# Side-chain changes in a minibinder against a Sulfolobaceae cupin

A tryptophan on a β-strand, flanked by nonpolar side chains and charged loops, marked the binding site on the target, a cupin type-2 domain-containing protein from Sulfolobaceae. All structures and outcomes described here were computed, and none was measured experimentally.

Target sequence: MDYYLSNISKVEKQKVPIKGSKGAYIQWLVTKNEGAHYAVRRFTLEPNGVIPMHTHKYQETVVIVKGKCKVCVADKTYELKDGDYIFIDGGVKHAFVNYDKELEFFCIIDYPDDMSIQTIDEKCD

Starting 86-residue minibinder: GEYESTSSALTPAQRALQDEIEDEGVTSASVEEVRRVFGGNASRRAIANFLIFLEFYRASYAADDPEARAQAEELIDVLRELLARQ

The two are predicted to dock like this:
């Protein structure tokens, strides 16, 4: 396969299965199924949606394309809005807490051997 | 390039089963139901997309639950088998 062309509307949304997530949905756009060494994902968070504090060995870059959210990363808290982007290295704890409007961001991750995710019992304040 | 996109659309029965697993998690009954619902008429893209969800579920929700992880592994194996037949 030399390329893969599609539209986001053809990709079913799935609930984010990280423990404690609420109002959070994911679409997998490009993955190892296309032969890529990374994945491109679209997240949609409802008003007050949450992806709680977690960590994993894979790296990720997040680009906000609609709305704004609170992002906890390491021991810092930031408000990100459309156009903002953040690279989060492997092992760095992070969480996404949405405000009162729909949030959309894209997320690119790599594929290390260990794709496991650990939840952390720490609130993103 | 020579490849055109295909839809990952699910049949109503496939969507219902995926919704149930997303809401309730994977159980021992899920394996038999997946063979019945996905085994005969699922598109390659639909199987691949559901497999990606199960890997994510295994890696996150089921990570600290050996029974849930084992059930997820069994279901992943079934879907990989179905995908390989495409």

The binder's third helix lay across target Trp28 and Pro17, while its first helix and N-terminal loop met the target stretch from Lys10 to Lys15. Each design changed the binder and was compared with the baseline, the best design up to that point.

Design 1. R15N+E55I replaced two residues that formed salt bridges, Arg15 with target Glu12 and Glu55 with target Lys32. The design was expected to be a much weaker binder and was dropped. No reliable complex was predicted. Neither neutral replacement could keep its charge pairing, a plausible cause, although the two losses were not separated.

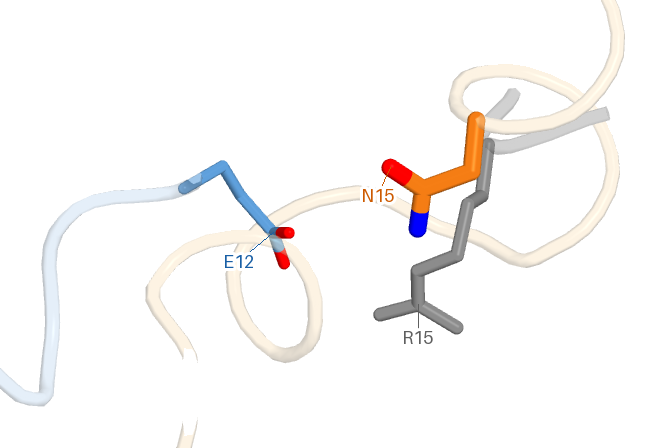
R15N is overlaid on the baseline pose near target Glu12, with the old side chain gray, the new one orange and target residues blue. Throughout, dashed lines are the polar contacts of just the one model drawn; a bond that most other predictions lack is treated as absent in the text.

Design 2. S5N altered a loop serine that grazed target Tyr4, Ser6 and Lys10. Expected binding was about the same, and the baseline stood. Asn5 found no lasting partner, suggesting that this position contributed little.

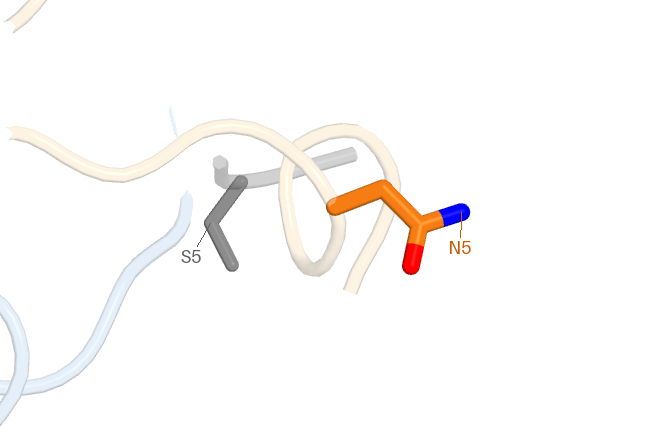
S5N is shown with the old binder overlaid on the new pose and no target residue close enough to draw.

Design 3. S7P+L10Q changed Ser7, which brushed target Lys10, and Leu10, which rested against target Glu12. This design was expected to be a stronger binder and became the baseline. Both new residues kept those contacts. Binder Arg15 and Gln18 gained hydrogen bonds to the backbone of target Lys13, and Ala48 a backbone hydrogen bond to target Asn33, while a few third-helix contacts lapsed. Proline may have stiffened the loop, and glutamine may have suited the acidic neighbor better than leucine, but neither was tested alone.

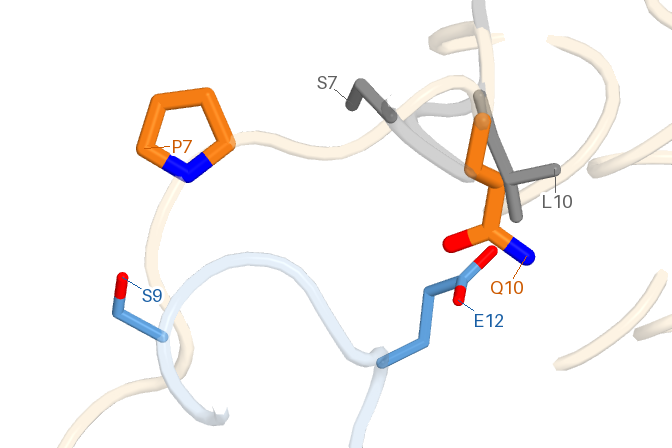
S7P+L10Q is shown near target Ser9 and Glu12, with the old binder overlaid on the new pose.

Design 4. In S8R+F56Y, the original Ser8 had hydrogen-bonded to target Glu12, and Phe56 had sat among target Pro17, Ile26, Trp28 and Ile117. A weaker binder was expected, so the pair was discarded. Tyr56 kept the same neighbors and Arg8 formed a salt bridge with target Glu34, but binder Gln18 lost its bond to target Lys13. Either a displaced loop or a hydroxyl in nonpolar surroundings could have been responsible.

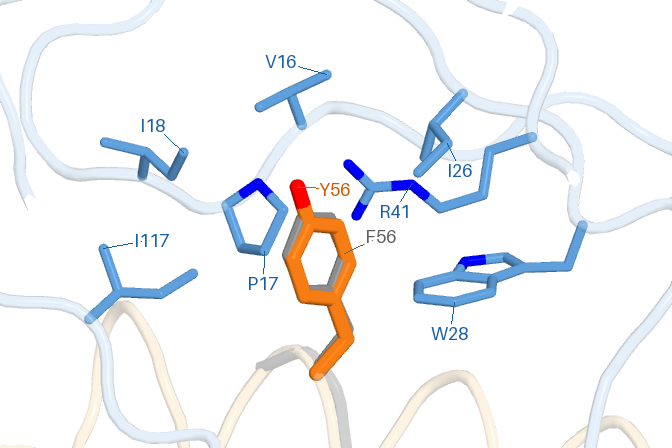
F56Y is shown among target Val16, Pro17, Ile18, Ile26, Trp28, Arg41 and Ile117.

Design 5. Q18H+Y61A replaced Gln18, bonded to the backbone of target Lys13, and Tyr61, which lay against target Pro17. The result was expected to be a weaker binder and was not kept. His18 leaned on target Gln14 instead, and binder Gln10 lost contact with target Glu12. Ala61 still touched Pro17 and added a backbone hydrogen bond to it, so the cost more likely arose at position 18.

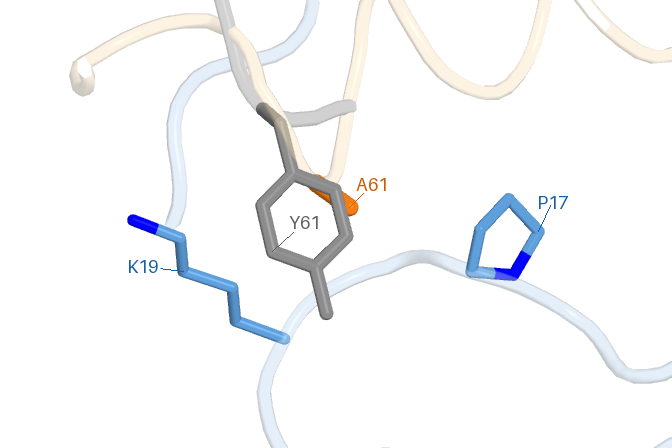
Y61A is shown beside target Pro17 and Lys19.

Design 6. A48L enlarged a third-helix residue whose backbone hydrogen-bonded to target Asn33. Predicted binding hardly moved, and Ala48 stayed. Leu48 traded that bond for side-chain contact with Asn33, while binder Arg15 lost its bond to target Lys13. Extra nonpolar bulk apparently offered no net benefit against this polar residue.

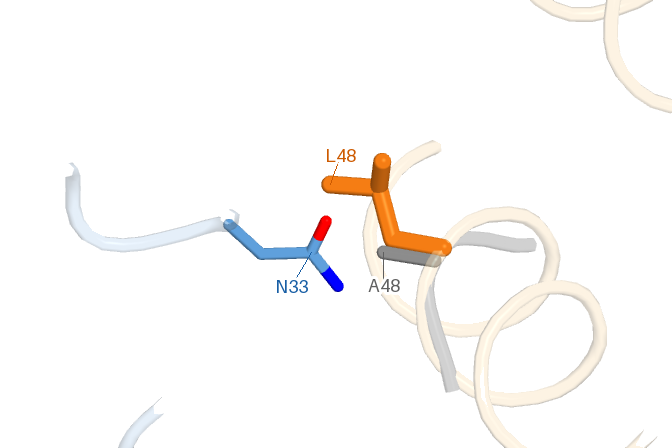
A48L is shown next to target Asn33.

Design 7. F53A+F56Y changed Phe53, which lay on target Gln14, and Phe56, in the nonpolar patch around target Trp28. The design was expected to be neither a stronger nor a weaker binder, leaving the baseline in place. Ala53 only skimmed Gln14, whereas Tyr56 kept its predecessor's contacts. Binder Thr6 and Tyr57 gained contacts, and Ala48 and Ile52 lost theirs with target Asn33. The ring at 53 seemed dispensable, and the tolerance of Tyr56 pointed to S8R as the likelier liability in design 4.

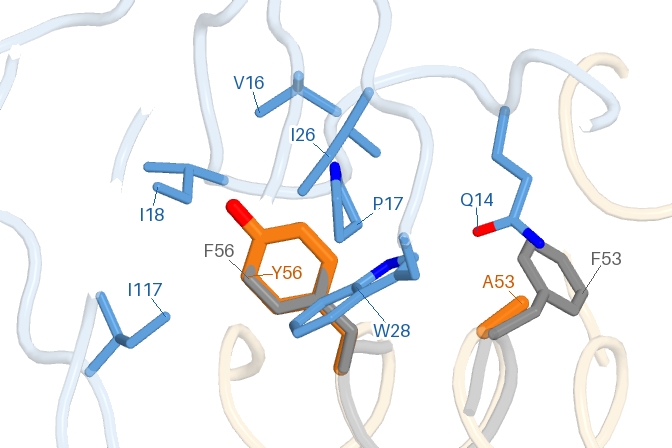
F53A+F56Y is shown with target Gln14, Val16, Pro17, Ile18, Ile26, Trp28 and Ile117.

Design 8. F56K alone replaced the ring nestled against target Pro17, Ile26, Trp28 and Ile117. It was expected to give a far weaker binder and was rejected. The prediction yielded no dependable binding pose. Lysine presumably lacked the broad face needed to cover this patch, and it brought a positive charge into nonpolar surroundings near target Arg41.

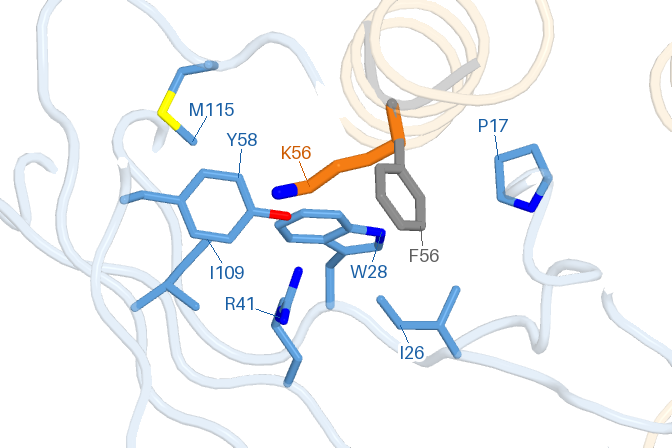
F56K is overlaid on the baseline pose among target Pro17, Ile26, Trp28, Arg41, Tyr58, Ile109 and Met115.

Design 9. T6I+R80Y altered Thr6, in light contact with target Lys10, and fourth-helix Arg80, close to the like charge of target Lys32. A much weaker binder was expected, and neither change was retained. Ile6 contacted target Leu5 and Ser6 and made a backbone hydrogen bond to Lys10, while Tyr80 hydrogen-bonded to Lys32. Binder Asn49 gained a bond to target Asn33 as Ala48 and Ile52 lost contact with it. These mostly favorable-looking contacts did not explain the decline.

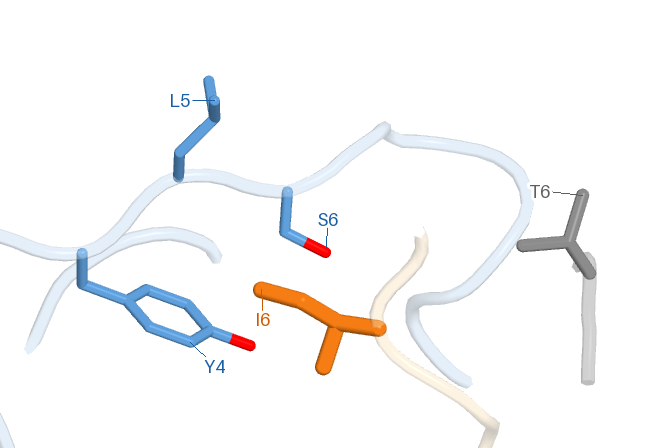
T6I is shown near target Tyr4, Leu5 and Ser6, with the old binder overlaid on the new pose.

Design 10. I52W+S60F replaced Ile52, set against target Trp28, Thr31 and Asn33, and Ser60, against target Pro17 and Ile18. Expected binding was far weaker, and the baseline held. The binder could not be placed with confidence. One or both large rings probably crowded the closely fitted face of the third helix.

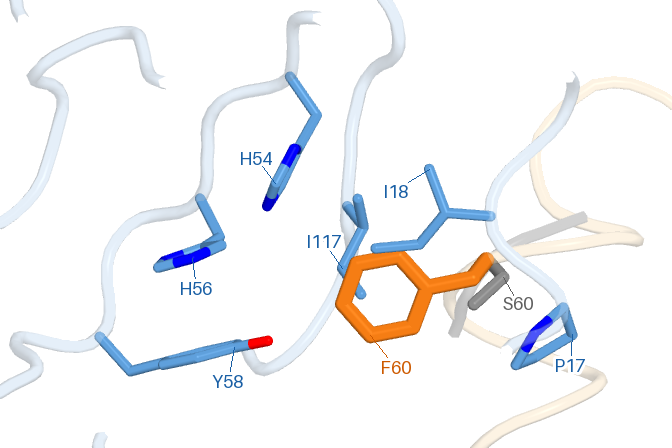
S60F is overlaid on the baseline pose among target Pro17, Ile18, His54, His56, Tyr58 and Ile117.

Design 11. S5K+A59K changed Ser5, now just reaching target Ser9, and Ala59, which shared a backbone hydrogen bond with target Ile117. This pair was expected to make a much weaker binder and was set aside. No convincing complex emerged. Because position 5 had tolerated asparagine, the likelier problem was a long, charged side chain where the binder's backbone approached Ile117.

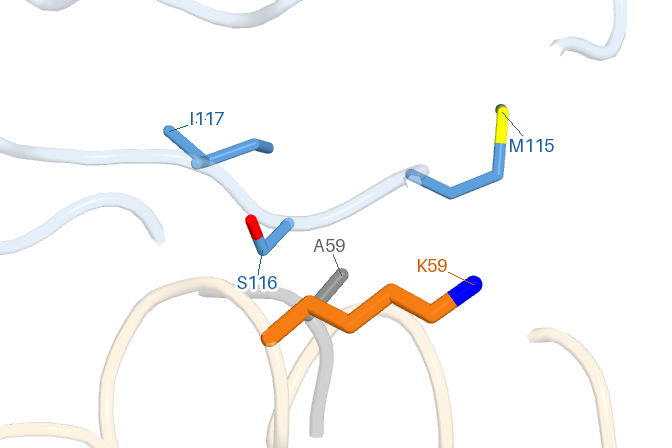
A59K is shown beside target Met115, Ser116 and Ile117.

Design 12. S5R+F56N again changed the peripheral Ser5 near target Ser9, together with Phe56 on the patch around target Trp28. The design was dropped, as it was expected to be a far weaker binder. Its position on the target was uncertain. A small polar amide probably left the patch uncovered, consistent with the results for lysine and tyrosine at 56, though Arg5 may have contributed.

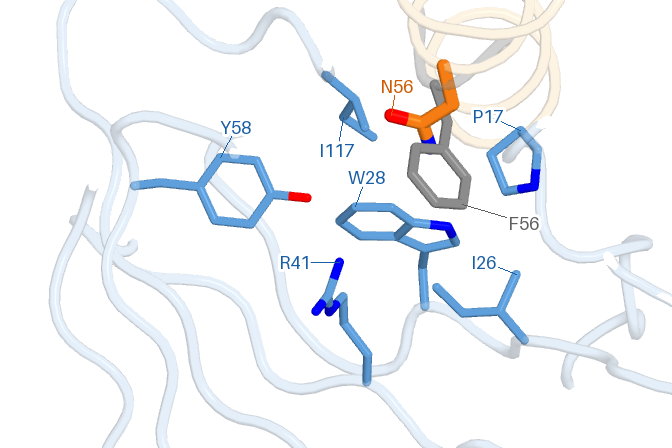
F56N is shown among target Pro17, Ile26, Trp28, Arg41, Tyr58 and Ile117.

Design 13. E4Y replaced a loop glutamate with no persistent target contact. The expected strength of binding was essentially unchanged, and Glu4 remained. Tyr4 of the binder formed a backbone hydrogen bond with target Leu5, but such a bond on a presumably mobile tail seemed to add little.

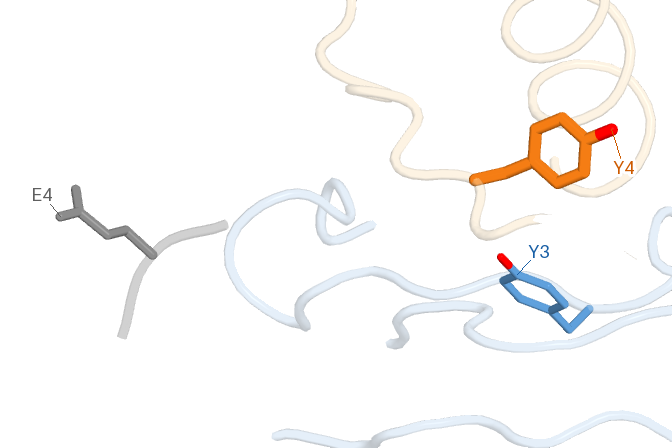
E4Y is shown near target Tyr3, with the old binder overlaid on the new pose.

Design 14. Q10Y+E55Y changed Gln10, which rested on target Glu12, and Glu55, the salt-bridge partner of target Lys32. The expectation was a much weaker binder, so both were discarded. No trustworthy pose was found. As in design 1, the acid at 55 had been removed, which suggested that its charge pair mattered, although each case included a second change.

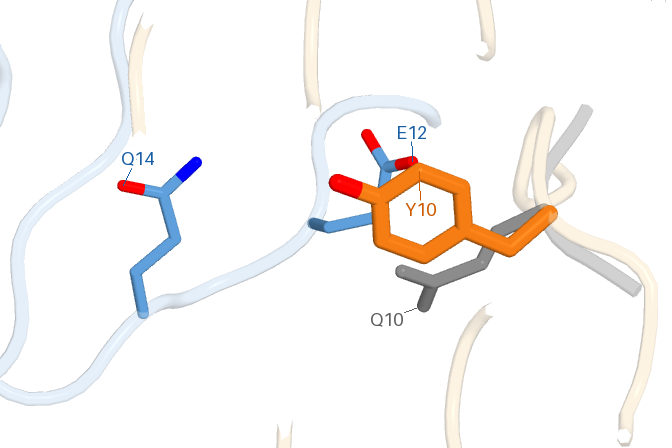
Q10Y is overlaid on the baseline pose near target Glu12 and Gln14.

Design 15. I52N replaced the isoleucine lying against target Trp28, Thr31 and Asn33. This single change was expected to produce a stronger binder and set a new baseline. Asn52 stayed against Trp28 and Thr31 and hydrogen-bonded to Thr31 and Asn33. Binder Gln18 and Asn49 gained contacts with target Gln14, and Asn49 with Glu12, while Ala48 lost its bond to Asn33. An amide of similar size probably suited the polar rim of the patch by offering bonds that isoleucine could not.

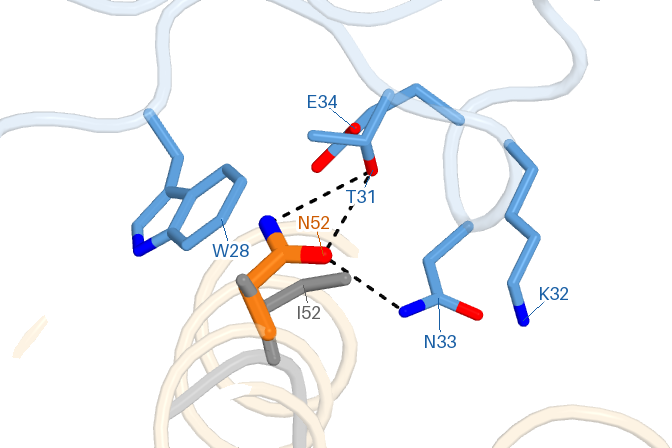
I52N is shown with target Trp28, Thr31, Lys32, Asn33 and Glu34.

Design 16. A9K changed a loop alanine that had no regular contact with the target. It was expected to yield a weaker binder and was not adopted. Lys9 only grazed target Lys10 and Glu12. Binder Asn49 gained a hydrogen bond to target Gln14, but two contacts added in design 15 disappeared, Gln18 with Gln14 and Asn49 with Glu12. The charge may have unsettled this lysine-rich stretch without securing a salt bridge.

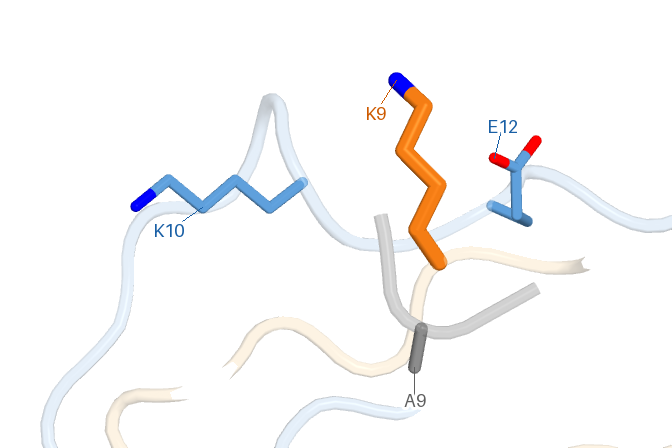
A9K is shown near target Lys10 and Glu12.

Design 17. A48G+Y61Q replaced Ala48, now resting on target Asn33, and Tyr61, by then only marginally touching target Pro17. A stronger binder was expected, and the design became the baseline. Gly48 made a backbone hydrogen bond to Asn33, and Gln61 lay against Pro17 with a bond between their backbones. Binder Ser60 gained a bond to Pro17 and contact with target Ile117, and Asp64 formed a salt bridge with target Lys19. Binder Leu51 and Glu55 lost contact with Asn33, and Asn52 lost its bond to Thr31. The smaller side chains may have let the helix settle closer, but their effects were not separated.

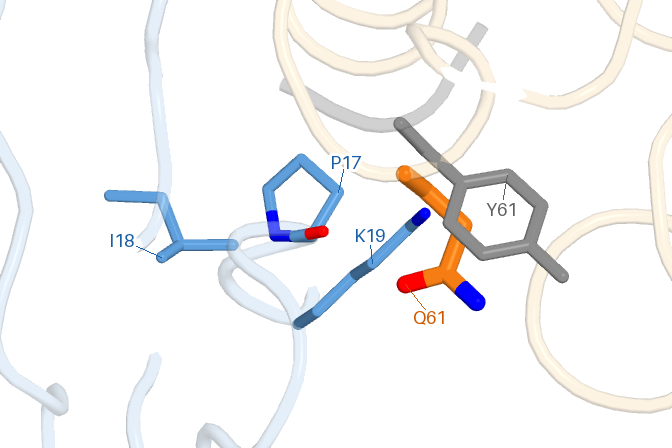
Y61Q is shown beside target Pro17, Ile18 and Lys19.

Design 18. S60G+Q61E changed Ser60, which bonded to the backbone of target Pro17 and touched Ile18 and Ile117, and Gln61, which also engaged Pro17. The design was expected to bind about as well as the baseline, which was kept. Glu61 preserved the backbone bond, but Gly60 made only faint contacts and binder Ala59 lost its bond to Ile117. The contacts did not explain why these losses cost so little.

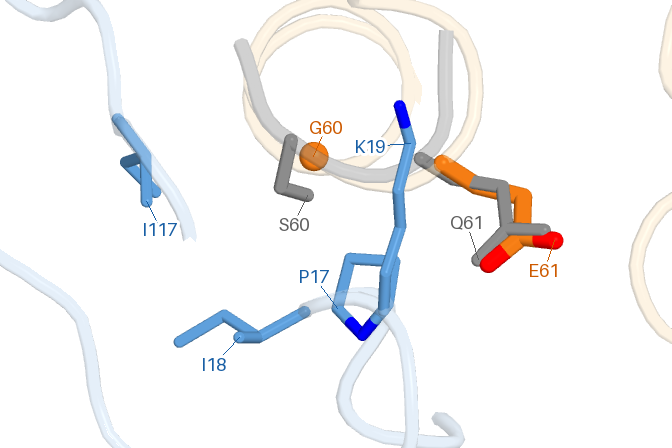
S60G+Q61E is shown with target Pro17, Ile18, Lys19 and Ile117.

The best design overall was design 17, carrying S7P+L10Q+A48G+I52N+Y61Q. It was expected to be a much stronger binder than the starting design, and its interface was predicted with confidence.

Final sequence: GEYESTPSAQTPAQRALQDEIEDEGVTSASVEEVRRVFGGNASRRAIGNFLNFLEFYRASQAADDPEARAQAEELIDVLRELLARQ

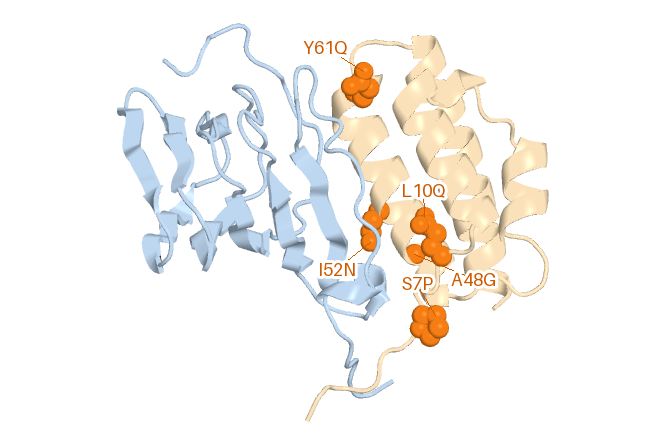
The final complex is shown with the target pale blue, the binder pale orange and the side chains that differ from the start as orange spheres.

For this target, the predictions favored an aromatic ring at binder position 56, covering target Pro17, Ile26, Trp28 and Ile117, and a compact amide at 52, reaching from Trp28 to Asn33. Less directly, they favored small residues at 59 and 60, and Gly48 together with Gln61, where backbone hydrogen bonds ran to the target. Polar partners surrounded this core: binder Glu55 for target Lys32, Asp64 for Lys19, and Arg15 and Gln18 for the Lys13 backbone, with Pro7 and Gln10 in the preceding loop. Binder Glu22 and Asp23 against target Lys15, and Arg45 against Tyr4 and Glu34, were present at both start and finish but were never varied.

The predictions disfavored lysine at 56 or 9 and, on the evidence of paired changes, asparagine at 56, loss of the acid at 55, and large side chains at 52, 59 or 60. Extra contacts from the N-terminal tail brought no expected gain by themselves.